# Editing an antibody against an Apple domain-containing protein

The surface this antibody Fv covers combines an acid-rich loop, neighbouring loops and strands with exposed hydrophobic side chains. It belongs to an Apple domain-containing protein from Araneoidea spiders.

Target sequence: MSGNCTNGRVTFERTPGLRLPSEELDQFGPLEFLSKTAPTACYRKCLESDYCEGYFIDHVDQKCILVRKDSQSMPLEGPLQHSSAWSYHRKICLDGKRITRT

Starting antibody: VH: QVQLQQSGAELVRPGTSVKMSCKAAGYTPTVKAMGWIKQRPGHGLEWIGDIDLRTLKVNYNEKFKVKATLTADTSSVTAYMQLSSLTSEDSAIYYCTRVSMSLFVYWGQGTLVTVSA VL: DIVMTQSPSSLAMSVGQKVTLSCKSSQSLLDSKLNANLLAWYQQKPGQSPKMLVYFASLRASGVPDRFIGSGSGTDFTLTISSVQAEDLADYFCQQALQPPLTFGAGTKLELK

All structures and binding changes here are computed, not measured. Numbering runs sequentially along each chain, without an antibody numbering scheme. Residues marked heavy or light are the antibody's, and all others are the target's. Each step edits the baseline, meaning the best design so far.

## Step 1

Problem: Heavy Arg98 in CDR-H3 forms a salt bridge with Asp26, and light Leu34 in CDR-L1 makes a backbone hydrogen bond with Phe33. If the baseline acquires heavy arginine 98 to tryptophan and light leucine 34 to tyrosine, which way does predicted binding move?

Solution: Downward, most likely, so both edits are dropped. The variant has no reliable bound structure. Tryptophan cannot keep the salt bridge and both replacements add bulk, but either edit could be responsible.

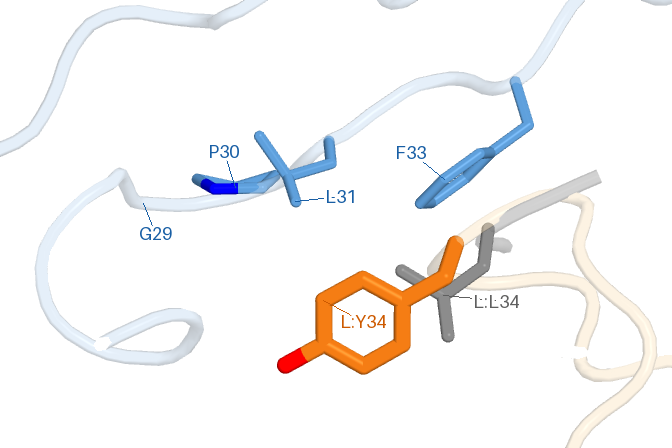
Light leucine 34 to tyrosine, with the old side chain gray, the new one orange, and target residues including Leu31 and Phe33 blue. In every panel, a dashed line is a polar contact in that particular model; a bond that most other predictions lack is treated as absent in the text.

## Step 2

Problem: Light Tyr55, a framework residue, hydrogen-bonds to Arg19 and rests against Ser22 and Leu25. Assume light tyrosine 55 to phenylalanine is introduced. Is binding predicted to drop?

Solution: No, it is predicted to rise, and this becomes the baseline. The hydrogen bond goes, but the ring stays against Ser22 and Leu25, and light Leu34 gains contact with Leu31. The hydroxyl may cost more to bury than its bond repays.

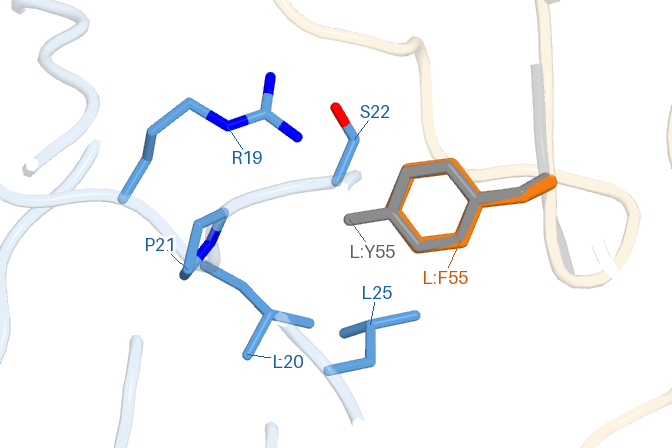
Light tyrosine 55 to phenylalanine, with Arg19, Ser22 and Leu25.

## Step 3

Problem: Heavy Ser100 in CDR-H3 only grazes Glu23, Leu25 and Asp26. What would you expect from heavy serine 100 to histidine?

Solution: Expect much weaker binding, so serine stays. No dependable bound arrangement emerges. Slight contact need not mean spare room, and the ring probably crowds the target's loop.

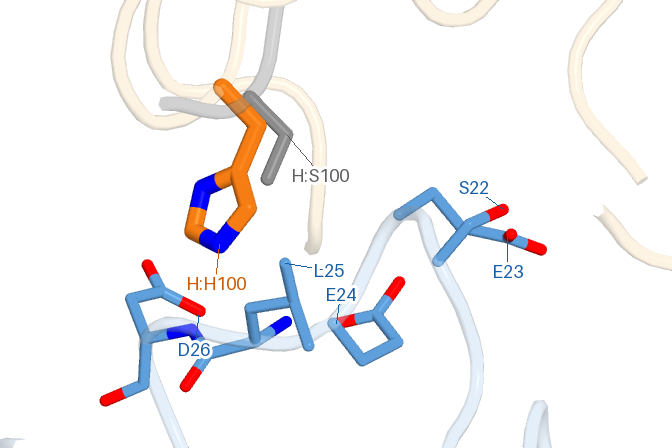
Heavy serine 100 to histidine, with the target loop from Ser22 to Asp26.

## Step 4

Problem: Heavy Tyr106 in CDR-H3 lies against Glu23 and hydrogen-bonds to it, while light Asn35 in CDR-L1 hydrogen-bonds to the Phe33 backbone. Identify the impact of heavy tyrosine 106 to leucine plus light asparagine 35 to tryptophan.

Solution: Predicted binding strength decreases, and neither edit is kept. The antibody's placement becomes uncertain. Tryptophan may fit poorly where a small amide meets the target's backbone, though its effect cannot be separated from the leucine's.

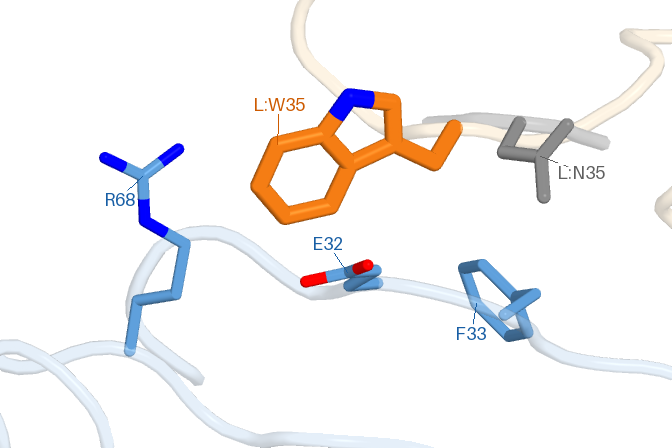
Light asparagine 35 to tryptophan, with Glu32, Phe33 and Arg68.

## Step 5

Problem: In CDR-L2, light Phe56 touches Leu25 and Phe33, and light Ser58 brushes Lys63. Is a variant with light phenylalanine 56 to leucine and light serine 58 to arginine a stronger or weaker binder than the baseline?

Solution: Far weaker, by prediction, and the baseline stands. No trustworthy complex results. Leucine may cover the hydrophobic patch less fully, and arginine brings a positive charge near Lys63. Either could account for the loss.

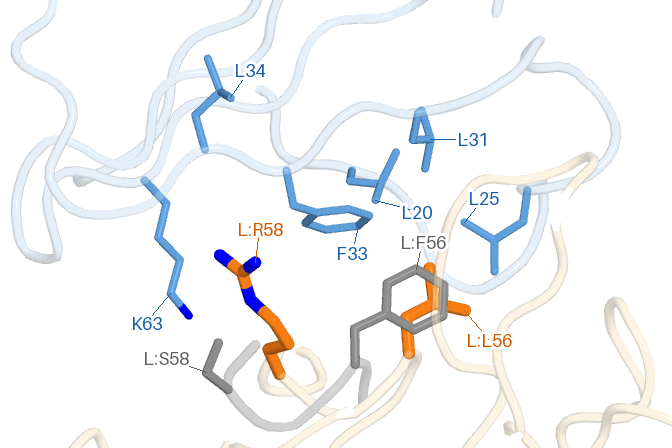
Light phenylalanine 56 to leucine and light serine 58 to arginine, with Leu25, Phe33 and Lys63.

## Step 6

Problem: Heavy Val105 in CDR-H3 sits against Glu23, and light Phe55 against Ser22 and Leu25. With heavy valine 105 to isoleucine and light phenylalanine 55 to tyrosine, which way does predicted binding move?

Solution: Sharply downward, most likely, so both are discarded. The binding geometry is unresolved. Tyrosine undoes step 2, but the starting design has that tyrosine and still forms a defined interface. This suggests that isoleucine adds a penalty, perhaps through crowding.

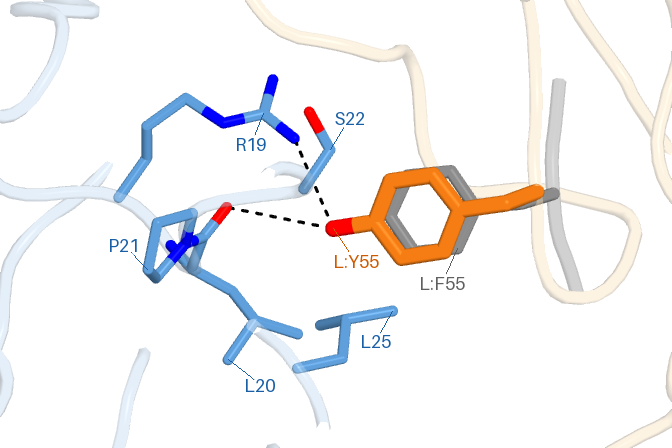
Light phenylalanine 55 to tyrosine, with Arg19, Ser22 and Leu25.

## Step 7

Problem: Light Leu34 touches Leu31 and shares a backbone hydrogen bond with Phe33. Light Leu59 in CDR-L2 nestles against Phe33, Lys63 and Trp86. Assume light leucine 34 to serine and light leucine 59 to isoleucine are introduced. Is binding predicted to drop?

Solution: No, it is predicted to rise, and both edits enter the baseline. Light Ser34 loses Leu31 but keeps the backbone bond, while light Ile59 keeps the same neighbours. Isoleucine's shape may fit better, but the contacts do not explain the gain or assign it to either edit.

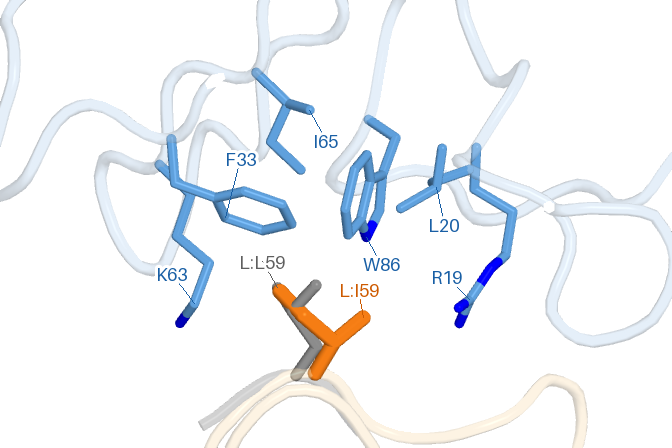
Light leucine 59 to isoleucine, with Phe33, Lys63 and Trp86.

## Step 8

Problem: Heavy Arg98 forms its salt bridge with Asp26, and heavy Ser100 now hydrogen-bonds to that residue's backbone. What would you expect from heavy arginine 98 to methionine together with heavy serine 100 to aspartate?

Solution: Expect far weaker binding, and the baseline is unchanged. The variant cannot be placed reliably. Together the edits remove a positive charge and add a negative one beside Glu23, Glu24 and Asp26, so repulsion is a plausible cause.

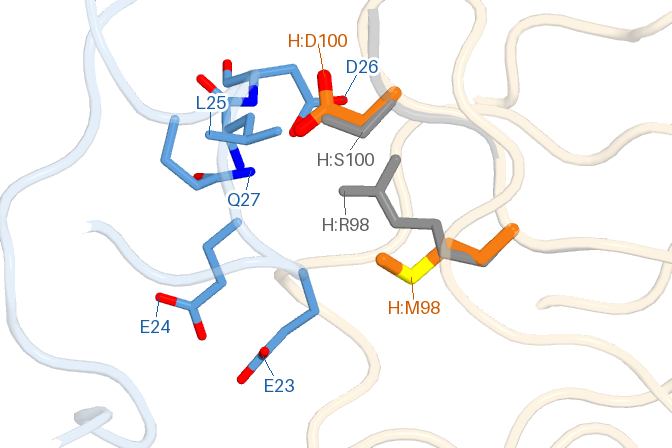
Heavy serine 100 to aspartate and heavy arginine 98 to methionine, laid onto the earlier design's pose beside Glu23, Glu24 and Asp26.

## Step 9

Problem: Heavy Tyr106 still leans on Glu23 and hydrogen-bonds to it. Identify the impact of heavy tyrosine 106 to valine.

Solution: Predicted binding strength increases, and valine joins the baseline. It keeps contact with Glu23 without the hydrogen bond. A compact side chain may let the loop settle more comfortably. The ring is evidently dispensable, which hints that step 4 suffers from its tryptophan, although leucine is never tried alone here.

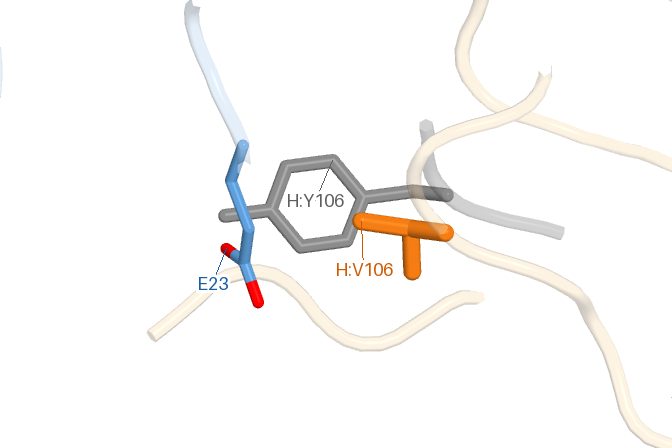
Heavy tyrosine 106 to valine, with Glu23.

## Step 10

Problem: Light Ser62 in CDR-L2 touches Arg19 and Gln81, and its backbone hydrogen-bonds to Ser22. Is the light serine 62 to asparagine variant a stronger or weaker binder than the baseline?

Solution: Neither; it is predicted to be about on par, so serine stays. Asparagine keeps the same contacts, probably because it is also small and polar and the hydrogen bond comes from the backbone.

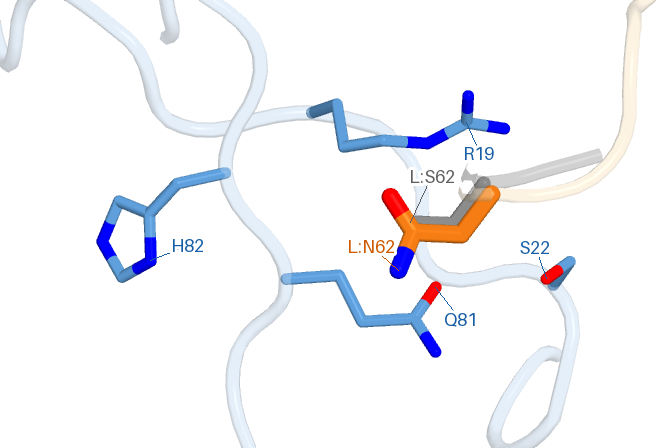
Light serine 62 to asparagine, with Arg19, Ser22 and Gln81.

## Step 11

Problem: Light Ser62 again starts against Arg19 and Gln81, with its backbone bonded to Ser22. If the baseline acquires light serine 62 to arginine, which way does predicted binding move?

Solution: Downward, most likely, and the edit is dropped. Arginine keeps the Ser22 bond and Gln81 contact and gains a salt bridge with Glu23, but loses touch with Arg19. Placing a long, positive side chain near Arg19 may cost more than the bridge returns.

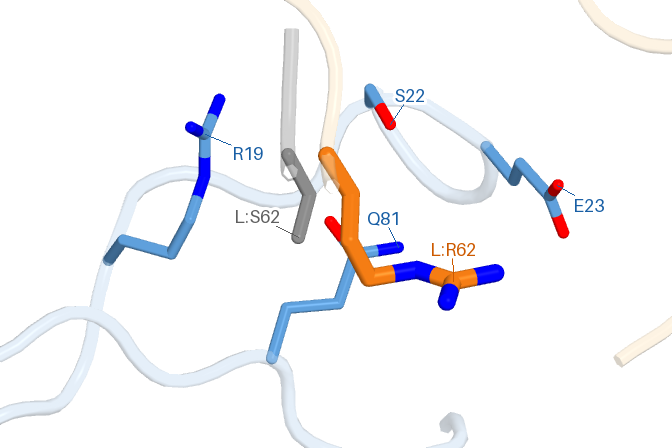
Light serine 62 to arginine, with Arg19, Ser22, Glu23 and Gln81.

## Step 12

Problem: Light Ile59 lies against Phe33, Lys63 and Trp86. Assume light isoleucine 59 to phenylalanine is introduced. Is binding predicted to drop?

Solution: Yes, it is predicted to drop, so isoleucine remains. The ring keeps Phe33 and Lys63 but trades Trp86 for Ile65, and heavy Lys32 gains a hydrogen bond to the Asp26 backbone. This hollow seems to suit a branched aliphatic side chain better than a broad ring.

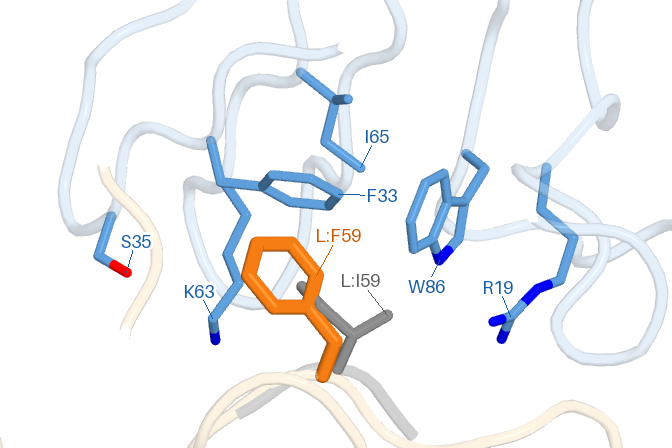
Light isoleucine 59 to phenylalanine, with Phe33, Lys63, Ile65 and Trp86.

## Step 13

Problem: Light Arg60 in CDR-L2 forms a salt bridge with Asp61, and its backbone hydrogen-bonds to Arg19. What would you expect from light arginine 60 to tyrosine?

Solution: Expect weaker binding, so arginine is retained. The backbone bond survives, but the salt bridge goes and light Ser62 loses contact with Arg19. Heavy Lys32 gains a bond to the Asp26 backbone, which apparently cannot make up for the lost charge pair.

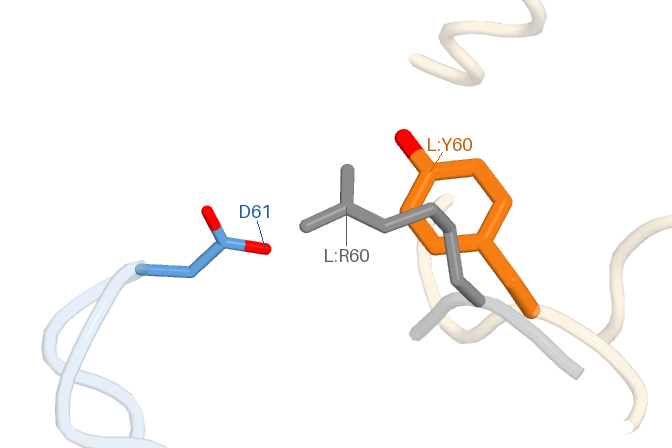
Light arginine 60 to tyrosine, with Asp61.

## Step 14

Problem: Light Ser34 meets the target through its backbone hydrogen bond with Phe33. Identify the impact of light serine 34 to isoleucine.

Solution: Predicted binding strength increases, making this the baseline. Isoleucine keeps the bond and restores contact with Leu31, while the backbone of heavy Val2 gains a hydrogen bond to Glu23. Covering hydrophobic Leu31 probably helps, which hints that step 7 owes its gain to light Ile59.

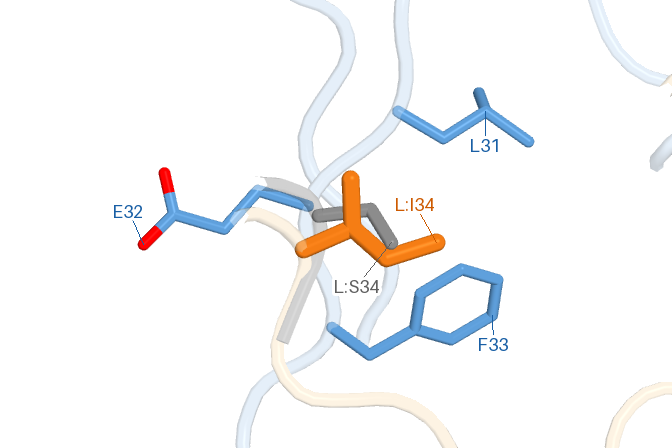
Light serine 34 to isoleucine, with Leu31, Glu32 and Phe33.

## Step 15

Problem: Heavy Leu103 in CDR-H3 rests on Leu25. Is the heavy leucine 103 to serine variant a stronger or weaker binder than the baseline?

Solution: Neither; predicted binding is about level, and leucine stays. Serine hardly reaches Leu25, and heavy Ser100 loses its close contact there. Heavy Lys32 shifts from Leu76 toward Glu24, and light Phe56 picks up Leu31. These rearrangements may offset the loss.

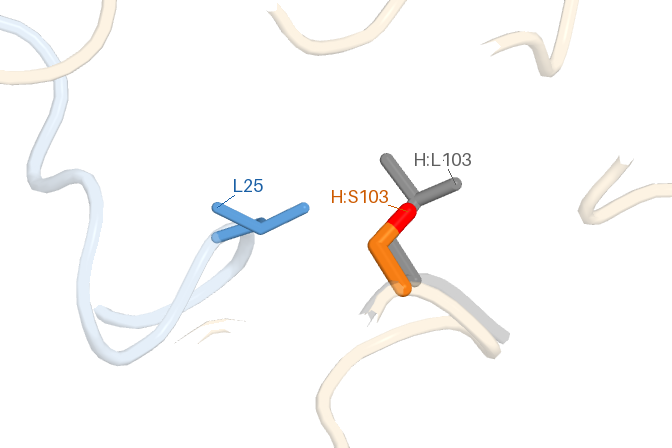
Heavy leucine 103 to serine, with Leu25.

## What this target wants

The best design comes from step 14 and is predicted to bind far better than the start, with a confidently modelled interface. It carries heavy tyrosine 106 to valine, light leucine 34 to isoleucine, light tyrosine 55 to phenylalanine and light leucine 59 to isoleucine.

Final antibody: VH: QVQLQQSGAELVRPGTSVKMSCKAAGYTPTVKAMGWIKQRPGHGLEWIGDIDLRTLKVNYNEKFKVKATLTADTSSVTAYMQLSSLTSEDSAIYYCTRVSMSLFVVWGQGTLVTVSA VL: DIVMTQSPSSLAMSVGQKVTLSCKSSQSLLDSKINANLLAWYQQKPGQSPKMLVFFASIRASGVPDRFIGSGSGTDFTLTISSVQAEDLADYFCQQALQPPLTFGAGTKLELK

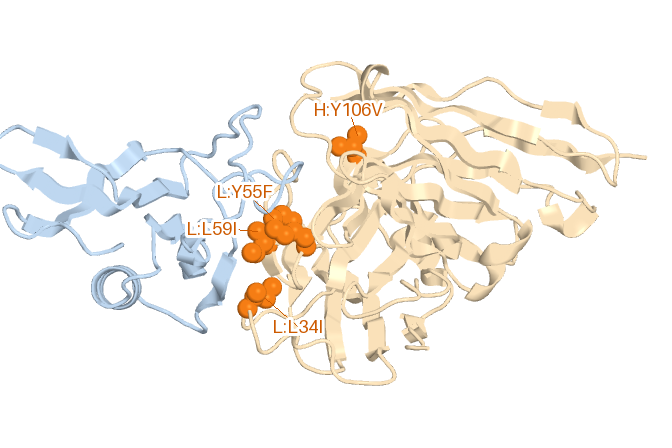
The final complex, with the target pale blue, the antibody pale orange and side chains that differ from the start as orange spheres.

The predictions favor nonpolar cover for the target's hydrophobic residues. Light Phe55 and Phe56 meet Leu25 alongside heavy Met101 and Val105, while light Ile34 covers Leu31 and light Ile59 fits against Phe33 and Trp86. Light Ile34 and Asn35 also hydrogen-bond to the Phe33 backbone.

Positive side chains suit the acidic residues. Light Arg60 pairs with Asp61, and in the final model heavy Arg98 pairs with Glu24 and heavy Lys32 with Glu24 and Asp26. Compact residues are favored beside the acidic loop: serine at heavy 100 and valine at heavy 105 and 106. Light 62 accepts serine or asparagine, and heavy 103 leucine or serine.

The predictions argue against histidine at heavy 100, phenylalanine at light 59, tyrosine at light 60 and arginine at light 62. Paired edits also caution against removing heavy Arg98 or light Phe56, enlarging light Asn35, or putting a negative charge opposite the acidic loop. An extra hydrogen bond or salt bridge is no guarantee of a predicted gain: both tyrosine replacements that are kept give up a hydrogen bond.